The target is the stress-response A/B barrel domain-containing protein from a Myxococcales bacterium, and the binder is an antibody Fv, its heavy and light chains called HC and LC and each numbered sequentially from its first residue.

Target: MTVARVVLIKLKPELVGRAGRAALAADIRGALEGEPGLSRLAVELPADADAERSWDLSVRLELPSLDAFERLAARERYKALFEVVVPERAVVVKAWSFSPA
Starting binder: VH: QVQLVQSGAEVKETGESLNISCKVSGNSFTGYEFSWVRQMPGNGLEWMGRIYTYRGRTNYRPSFQGHVTISADKSTSTAYLQWRSLKASDTAMYYCARRDYERTPSEMIPVGLDIWGQGTMVTVSS VL: EIVMTQSPLTLPVTPGAPASISCRSSQSLLESYRGLLVDWYLQKPGQSPQLLIYLNSNRASGVPDRFSGSGSGTDFTLKISRVEAEDVGVYYCMQWGPTHDFGQGTRLEIK

Predicted complex (target, then binder):
């Protein structure tokens, strides 16, 4: 069963804004584009005021299964992204995996 | 177990330079946030600035901008607080502290300055 | 920068009695964080500061459940349900947005 990993990111207060969002988005794309098993990657900005008040970036990863996500998440590139790169710029990260209804 | 071990007490004169250190033992140094906090004799805590060790990004309290420099050396897992020219008003205790984060597969949230060094006493005579 | 104003500055307490320390920010903390970036620290005599409460209301590891934090907007409170002798020291609130701003401290004393 296909899964979507959804990651919501709130930037640290000193980085909030267009430049901060773009810089982290570029880091995320640079680390994840082309990874084996990842069928889609979307890195998106808040589109309305309600979203903008709560989050700075949305990341959607699409994979063929939960096992495929777990293999991706075990790779050093993925771990480095979320354990080192993202924490430098983010104050909060929330993330969950979903399957089709 | 992570510990922050600071360099020893310093006795200096006005106008001298100084570099004090904060060495991280235990877990990794890179990708963490380290702050320097001043406590003047008989006074409260005052945040001076911080460094994020992945790319060396710094932020300073405006009153310390230009007076001190915060830096880090990944190869020795050490953060530094440096003065080019000390003033008598720099006499204080200086702490380094690391921000901890709660990390799970579904979230990363800040815990606060959970790990503190023992402090470095700096005395500056005129 | 945000000014964090504590009251009282000195708090004499009979052992076993409750204690309450107030902290007021000079402006409402950022709505996107809902005042969550507020910590409380204790500095016992001769020691480095130690974290008590993070994100306004969460106790740090090893902190007894007699300590609790609450608040929103500009007003934040640390409560100790029953003060013990080991609680003597200076308590600081701290907000952290672009800068970290400590309150001036509240000295808790046993009377």
């Amino acid at each position: 069963m296909t899964v979507a990993r959804v990651v919501l990111i709130k930037l640290k207060p000193e980085l909030v804004g267009r430049a901060g969002r773009a810089a982290l988005a570029a880091d995320i794309r640079g680390a994840l584009e082309g990874e084996p098993g990842l069928s889609r990657l979307a890195v998106e900005l808040p589109a309305d005021a309600d979203a903008e008040r709560s989050w700075d970036l949305s990341v959607r990863l699409e994979l063929p299964s939960l096992d495929a996500f777990e293999r991706l998440a075990a790779r050093e590139r993925y771990k480095a992204l979320f354990e080192v790169v993202v924490p430098e710029r983010a104050v909060v990260v929330k993330a969950w995996s979903f399957s089709p209804a | 177990q992570v510990q922050l071990v600071q360099s020893g007490a310093e006795v200096k004169e006005t106008g001298e330079s100084l570099n004090i250190s904060c060495k991280v033992s235990g877990n990794s140094f890179t990708g963490y946030e380290f702050s320097w906090v001043r406590q003047m004799p008989g006074n409260g805590l005052e945040w001076m600035g911080r460094i994020y060790t992945y790319r060396g990004r710094t932020n300073y309290r405006p009153s310390f901008q230009g007076h001190v420099t915060i830096s880090a050396d990944k190869s020795t897992s050490t953060a530094y607080l440096q003065w080019r020219s000390l003033k008598a008003s720099d006499t204080a205790m200086y702490y380094c502290a690391r921000r901890d984060y709660e990390r799970t597969p579904s979230e990363m949230i800040p815990v606060g300055l959970d790990i503190w060094g023992q402090g470095t006493m700096v005395t500056v005579s005129s | 920068e945000i000014v964090m104003t504590q009251s009282p500055l000195t708090l004499p307490v009979t052992p076993g009695a409750p204690a309450s320390i107030s902290c007021r920010s000079s402006q409402s903390l950022l709505e996107s964080y809902r005042g969550l970036l507020v910590d409380w620290y204790l500095q016992k005599p001769g020691q480095s500061p130690q974290l008590l409460i993070y994100l306004n209301s969460n106790r740090a590891s090893g902190v007894p459940d007699r300590f609790s934090g609450s608040g929103s907007g500009t007003d934040f409170t640390l409560k100790i349900s029953r003060v013990e002798a080991e609680d003597v020291g200076v308590y600081y609130c701290m907000q952290w947005g672009p800068t970290h701003d400590f309150g001036q401290g509240t000295r808790l004393e046993i009377k």

Every contact and every outcome below is a structure prediction model's view of the interface; none was measured in a laboratory.

The first variant makes two changes, HC E33L in CDR-H1 and HC Y101F in CDR-H3, and it falls far behind the starting design in the prediction. In that design HC Glu33 lies at the edge of target Lys12, and HC Tyr101 grazes target Lys12, Ala90 and Val91. With the changes, the model finds no placement it trusts. One likely factor is that leucine cannot offer Lys12 a negative charge. The starting design remains the incumbent.

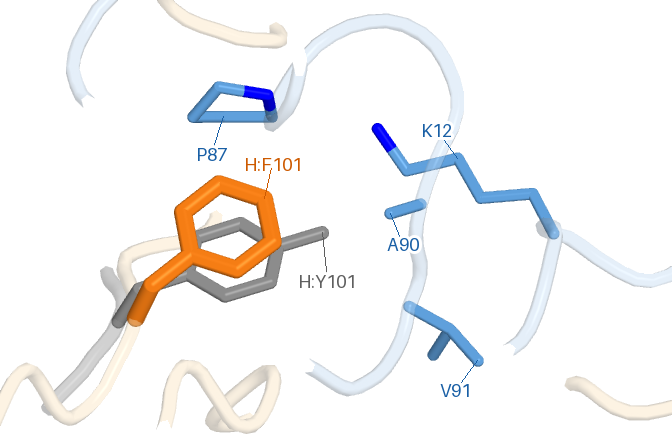
HC Y101F near target Lys12, Pro87, Ala90 and Val91, with the variant laid onto the earlier pose: old side chain gray, new one orange, target residues blue. Here and below, any dashes link polar atoms that lie close in one sampled model; the text goes by what most predictions agree on, which may be fewer bonds.

Next come four heavy-chain changes: R57Y in CDR-H2, with Y101K, E107D and M108D in CDR-H3. Predicted affinity falls steeply, and the incumbent stays. HC Arg57 had a salt bridge with target Glu14, HC Glu107 had one with target Lys94, and HC Met108 packed on target Pro87, Ala90, Val91 and Val93. The variant has no reliable pose. Aspartate at 108 probably suits that greasy patch poorly, though the four changes cannot be separated.

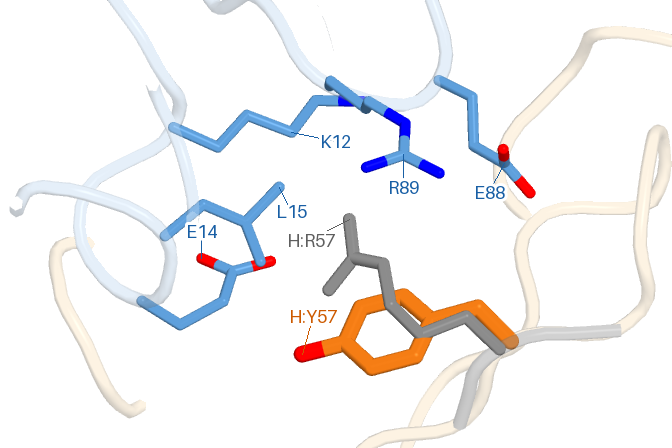
HC R57Y near target Lys12, Glu14, Leu15, Glu88 and Arg89, with the variant laid onto the earlier pose.

The following variant combines HC R103Y, S106I and E107T in CDR-H3 with LC Y33R in CDR-L1. The calculation strongly disfavors it, so the incumbent is unchanged. LC Tyr33 had packed on target Lys10, Pro13 and Val91, while HC Ser106 shared a backbone-to-backbone hydrogen bond with target Ala95. Again no trustworthy pose emerges. Threonine at 107 carries no charge to pair with target Lys94, which may contribute.

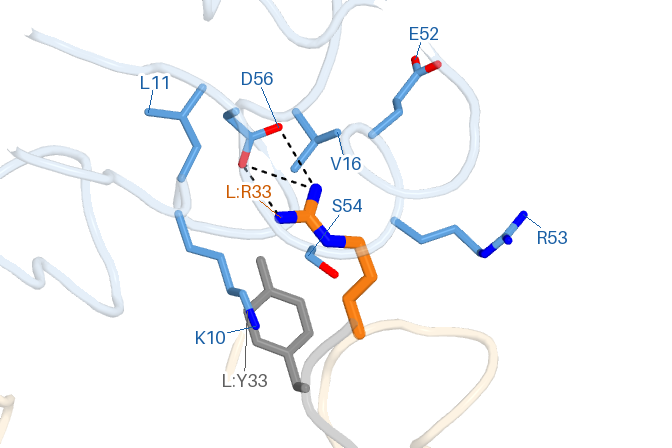
LC Y33R near target Lys10, Leu11, Val16, Glu52, Arg53, Ser54 and Asp56.

Now HC G31A in CDR-H1 and HC P110L in CDR-H3 are joined by LC S32G and R34V in CDR-L1. This variant comes out ahead in the prediction and becomes the incumbent. HC Ala31 packs on target Val84, which glycine only grazed. HC Leu110 keeps proline's packing on target Val91, adds Lys12, and gains a backbone-to-backbone hydrogen bond with Val91. The extra nonpolar surface plausibly helps, even though HC Arg57 loses its salt bridge with target Glu14. LC Val34, like the arginine before it, makes no steady contact.

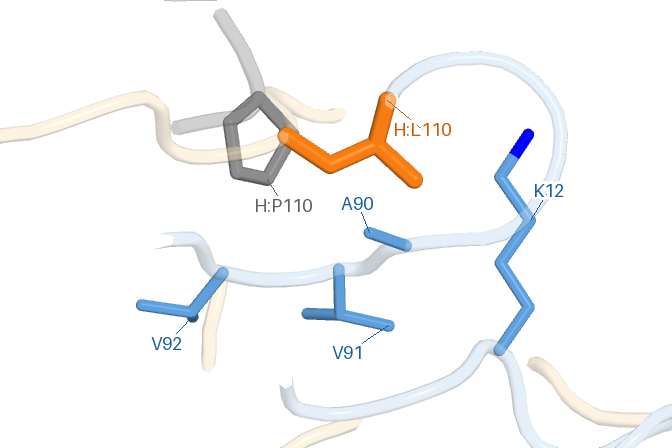
HC P110L near target Lys12, Ala90, Val91 and Val92.

On this new background, HC S106T and M108I are tried with LC V34R. The variant comes out behind, and the incumbent holds. HC Thr106 keeps serine's contacts with target Ala95 and Trp96. HC Ile108 still packs on target Pro87 and Val93 but gives up Ala90, and LC Arg34 merely grazes target Pro13. Elsewhere, HC Tyr52 loses its hydrogen bond to target Glu14. These modest shifts do not point to one cause.

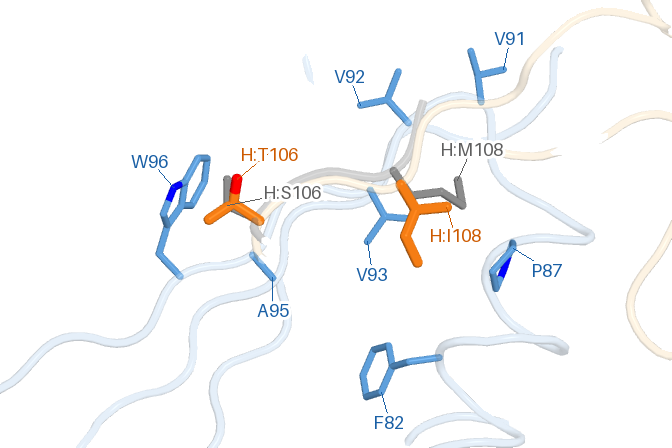
HC M108I and S106T near target Phe82, Pro87, Val91, Val92, Val93, Ala95 and Trp96.

HC E33D and S106R are then combined with LC Y33F and W96Y, the last in CDR-L3. The calculation disfavors the set, leaving the incumbent in place. HC Asp33 retains the salt bridge that HC Glu33 now makes with target Lys12, and HC Arg106 retains serine's contacts. On the light chain, Phe33 moves from target Lys10 and Val16 to Val92 and Lys94, while Tyr96 trades Val91 for Lys12. Contacts are rearranged more than lost, so they do not explain the drop.

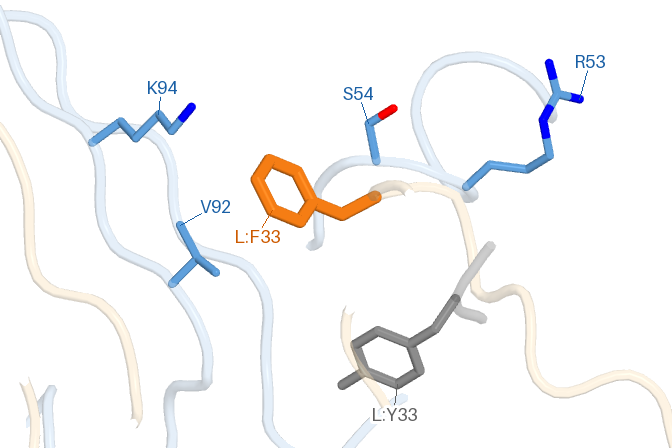
LC Y33F near target Arg53, Ser54, Val92 and Lys94, with the old binder laid onto the new pose.

Another four changes, HC A31S and E107S with LC Y33R and V34R, leave the predicted affinity about level with the incumbent, which is kept. LC Arg33 forms a salt bridge with target Asp56 and a hydrogen bond to the backbone of Glu52, but sits close to target Arg21, a like charge. HC Ser107 still packs on target Lys94, whereas HC Ser31 loses alanine's packing on Val84. Gains and losses may roughly cancel.

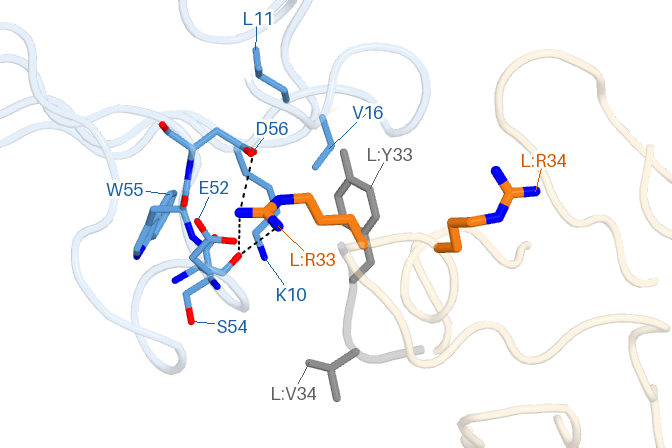
LC Y33R and V34R near target Lys10, Leu11, Val16, Glu52, Ser54, Trp55 and Asp56.

HC E33Y and HC R103F make up the next variant, and it drops far behind; the incumbent stands. HC Tyr33 replaces the salt bridge to target Lys12 with a hydrogen bond, packs on Lys12 and Glu88, and hydrogen-bonds to the backbone of Glu88. On paper that is more contact, not less. Perhaps the neutral tyrosine is a weaker partner for a lysine than glutamate, although HC R103F could also be responsible.

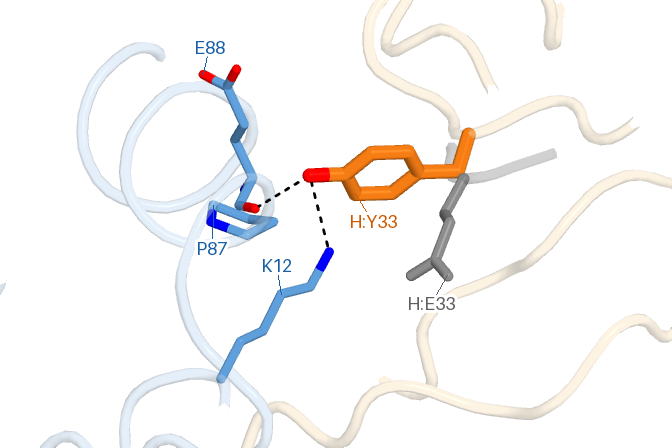
HC E33Y near target Lys12, Pro87 and Glu88.

HC E33Y returns, this time with HC L110R and LC G32Q and Y33V. Predicted affinity falls sharply, and the incumbent survives. The whole pose shifts. HC Arg110 keeps its backbone bond and packing at target Val91 but no longer packs on Lys12, a likely result of two positive charges meeting. LC Val33 packs on target Lys10, Ser54 and Trp55, and LC Gln32 adds little.

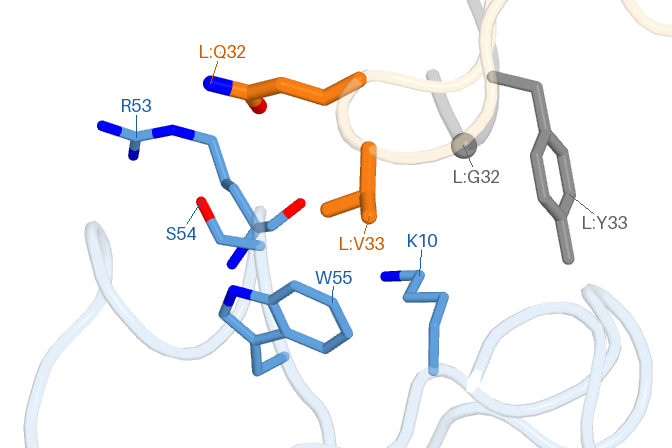
LC Y33V and G32Q near target Lys10, Arg53, Ser54 and Trp55, with the old binder laid onto the new pose.

A pair of heavy-chain changes follows: Y52P in CDR-H2 and Y101W in CDR-H3. The variant is disfavored by the calculation and is not carried forward. HC Tyr52 had packed on target Lys12 and Glu88 and hydrogen-bonded to Glu14; HC Pro52 does none of this, having neither ring nor hydroxyl. HC Trp101 packs on target Pro87, Ala90 and Val91 but loses tyrosine's hydrogen bond to the backbone of Pro87. The pose moves too, so the blame cannot be divided.

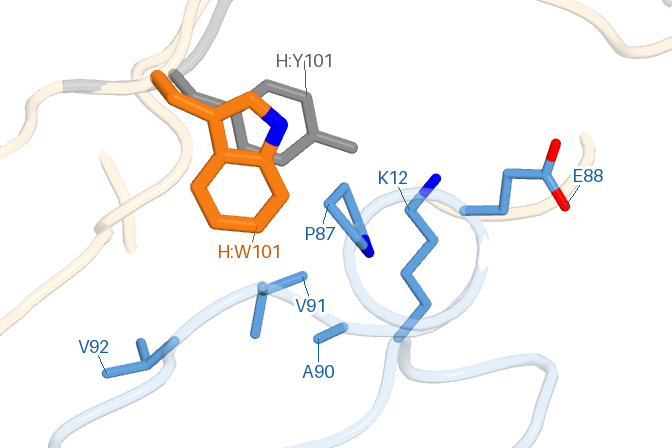
HC Y101W near target Lys12, Pro87, Glu88, Ala90, Val91 and Val92.

Two light-chain changes are next, V34R in CDR-L1, which restores the starting residue, and W96L in CDR-L3. Together they are favored by the calculation, and this variant is the new incumbent. LC Arg34 now forms a salt bridge with target Asp56, hydrogen-bonds to the backbones of Glu52, Arg53 and Trp55, and packs on Val16 and Arg53. Its charge and reach plausibly account for much of the gain. LC Leu96 keeps target Pro13 but gives up Val91, while HC Arg55 and Arg57 both gain salt bridges with target Glu88.

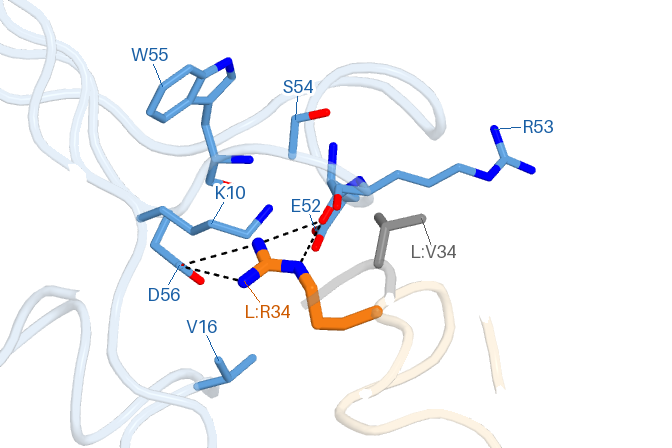
LC V34R near target Lys10, Val16, Glu52, Arg53, Ser54, Trp55 and Asp56, with the old binder laid onto the new pose.

HC S106T is tried again, now with LC L30Y in CDR-L1, and the pair comes out behind in the prediction. The incumbent remains. HC Thr106 once more reproduces serine's contacts with target Ala95 and Trp96. LC Tyr30, however, loses leucine's packing on target Pro13, and HC Arg55 and Arg57 lose their salt bridges with target Glu88. Those missing charge pairs are a reasonable suspect.

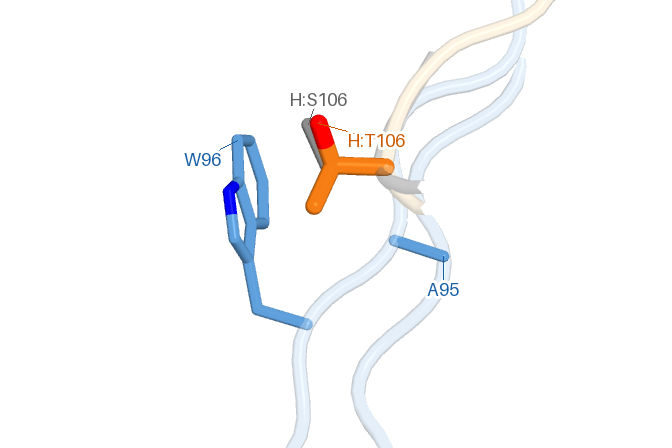
HC S106T near target Ala95 and Trp96.

HC R55A is combined with three light-chain changes: Y33F, L55I in CDR-L2, and L96I. Predicted affinity falls, and the incumbent is retained. HC Ala55 has no charge to pair with target Glu88, which probably costs something. LC Phe33 packs on target Val16 instead of Glu52, LC Ile55 gains packing on Val91, and LC Ile96 only brushes Pro13, where leucine had packed.

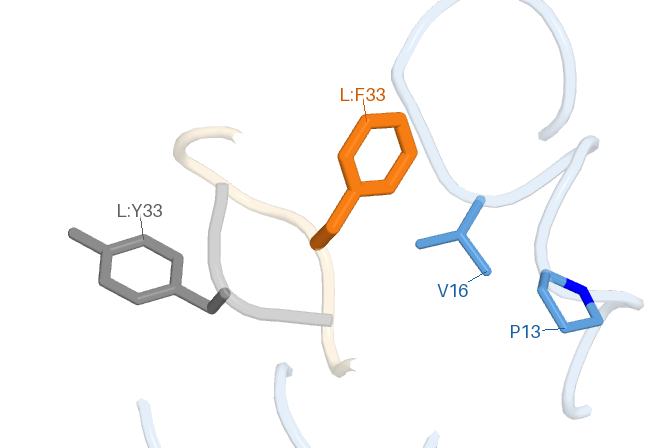
LC Y33F near target Pro13 and Val16, with the old binder laid onto the new pose.

HC R57N and S106T now join LC L30Y and L96F. The prediction again places the variant behind, so nothing is carried forward. This time LC Tyr30 packs well, on target Lys10, Pro13 and Val16, and hydrogen-bonds to the backbone of Leu11. LC Phe96 leaves Pro13 for Lys12. HC Asn57 makes no steady contact; uncharged, it cannot replace arginine's salt bridge with target Glu88, a plausible weakness.

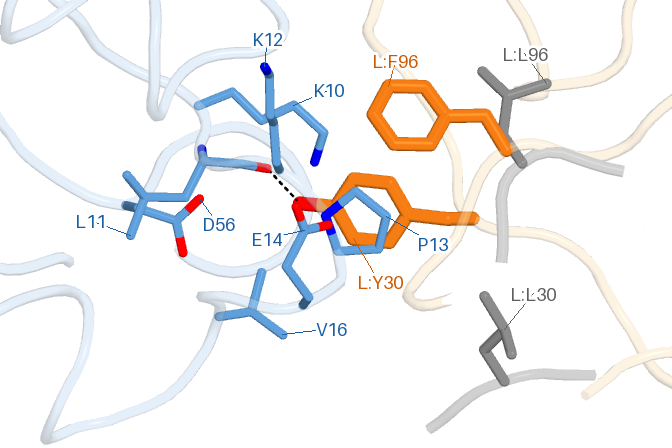
LC L30Y and L96F near target Lys10, Leu11, Lys12, Pro13, Glu14, Val16 and Asp56, with the old binder laid onto the new pose.

HC Y32E, S106R and I109R accompany LC Y33Q in the next variant, which the calculation disfavors heavily. The incumbent is untouched. HC Tyr32 had packed on target Pro87 and Glu88 and hydrogen-bonded to their backbones; HC Glu32 makes no steady contact, perhaps because its negative charge is unwelcome beside Glu88. HC Arg109 comes close to target Lys94, a like charge, and LC Gln33 loses its hold on Glu52.

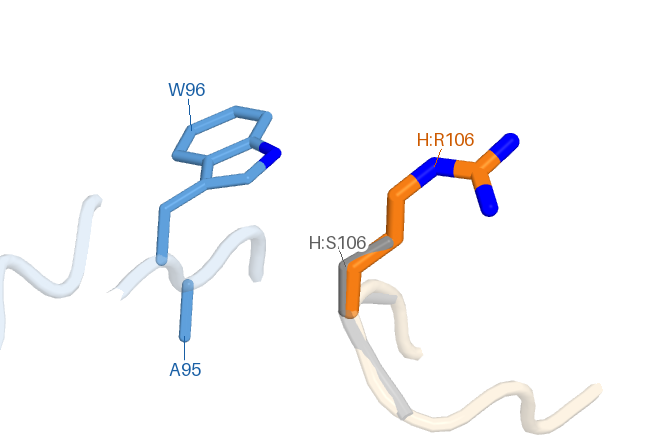
HC S106R near target Ala95 and Trp96.

HC E107N and LC L55F are paired next, and the variant lands far behind the incumbent, which stays. HC Asn107 keeps a hydrogen bond to target Lys94 but loses glutamate's salt bridge and packing. LC Phe55 gains packing on target Val91, yet LC Arg34 loses its packing on Arg53 and its bond to the backbone of Trp55. The contacts do not settle which loss matters most.

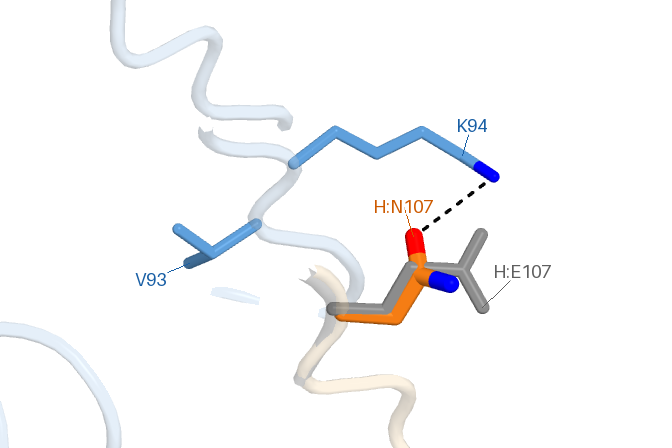
HC E107N near target Val93 and Lys94.

HC T30I and M108I are made with LC G35P, and predicted affinity falls; the incumbent is kept. Neither HC 30 nor LC 35 has steady target contact before or after, and HC Ile108 matches methionine's contacts with target Pro87 and Val93. What disappears is the pair of salt bridges from HC Arg55 and Arg57 to target Glu88, so the effect may be indirect.

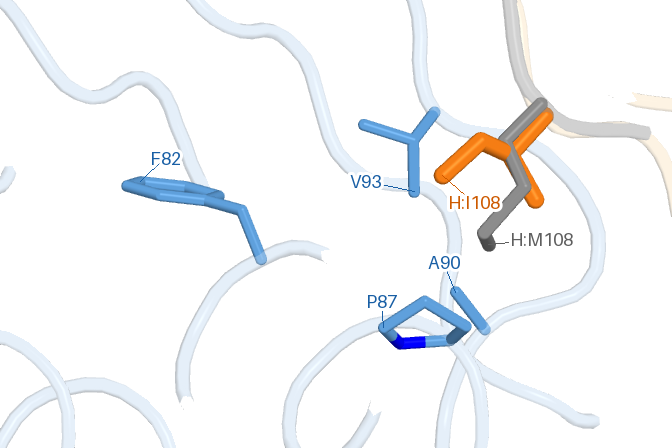
HC M108I near target Phe82, Pro87, Ala90 and Val93.

HC Y101R, E107S and M108I, all in CDR-H3, form the next variant, which comes out ahead in the prediction and takes over as the incumbent. HC Arg101 keeps tyrosine's packing on target Pro87 and hydrogen bond to its backbone, though it sits near Lys12, a like charge. HC Ser107 swaps the salt bridge with target Lys94 for a hydrogen bond while still packing there. HC Ile108 preserves methionine's contacts. HC Arg103 also bonds to the backbone of Glu83, but that appeared in losing variants too, so the contacts do not fully explain the gain.

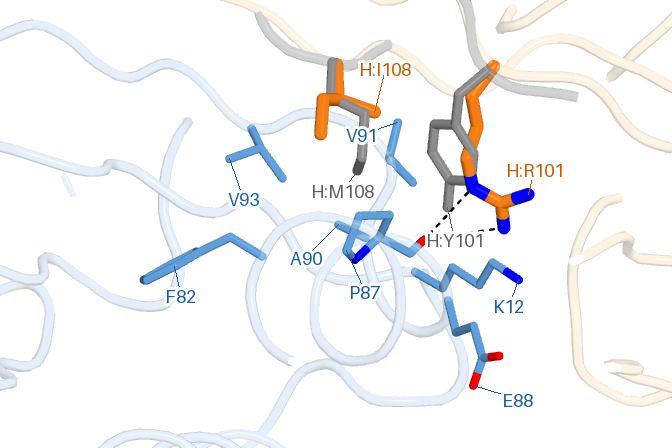
HC M108I and Y101R near target Lys12, Phe82, Pro87, Glu88, Ala90, Val91 and Val93.

That incumbent is the best design overall, predicted to be far ahead of the starting one.

Final binder: VH: QVQLVQSGAEVKETGESLNISCKVSGNSFTAYEFSWVRQMPGNGLEWMGRIYTYRGRTNYRPSFQGHVTISADKSTSTAYLQWRSLKASDTAMYYCARRDRERTPSSIILVGLDIWGQGTMVTVSS VL: EIVMTQSPLTLPVTPGAPASISCRSSQSLLEGYRGLLVDWYLQKPGQSPQLLIYLNSNRASGVPDRFSGSGSGTDFTLKISRVEAEDVGVYYCMQLGPTHDFGQGTRLEIK

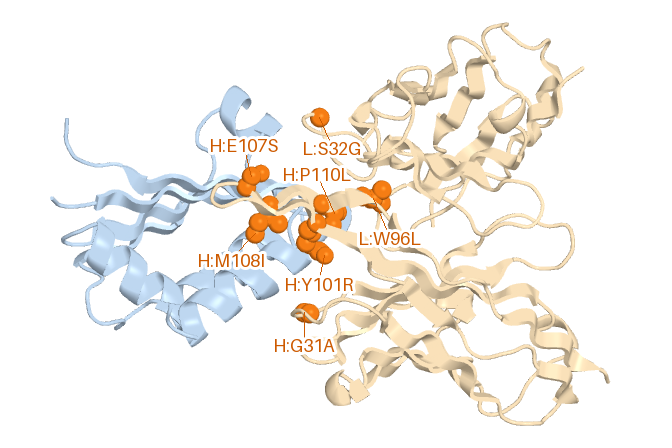
The whole final complex, target pale blue and binder pale orange, with side chains that differ from the start as orange spheres.

For this target, the predictions favor matching charge at the rim and nonpolar contact along the exposed strand. HC 33 is best left as glutamate facing target Lys12, since leucine, aspartate and tyrosine all appear in losing variants. HC 57 favors arginine, which can pair with target Glu14 or Glu88, and HC 55 and HC 52 also lose ground when cut back to alanine and proline. At HC 110, leucine suits target Val91 and Lys12 better than arginine does. HC 108 wants a nonpolar side chain: isoleucine is accepted, with mixed results depending on its companions, while aspartate appears only in a steep loss.

HC 106 is best kept as serine, because no replacement there has been part of a gain, even when the contacts survived. HC 107 tolerates serine, but not evidently asparagine, aspartate or threonine. HC 101 accepts arginine in one winning combination; lysine, phenylalanine and tryptophan came with losses. On the light chain, arginine at 34 pays when it reaches target Asp56, and not when it merely grazes Pro13. Tyrosine at 33, and leucine at 30, 55 and 96, are the safest choices seen. What to avoid is acid beside target Glu88, added positive charge near Lys12 or Lys94 without a compensating contact, and the assumption that more contacts mean a better prediction. Most changes were tested in company, so these preferences remain provisional.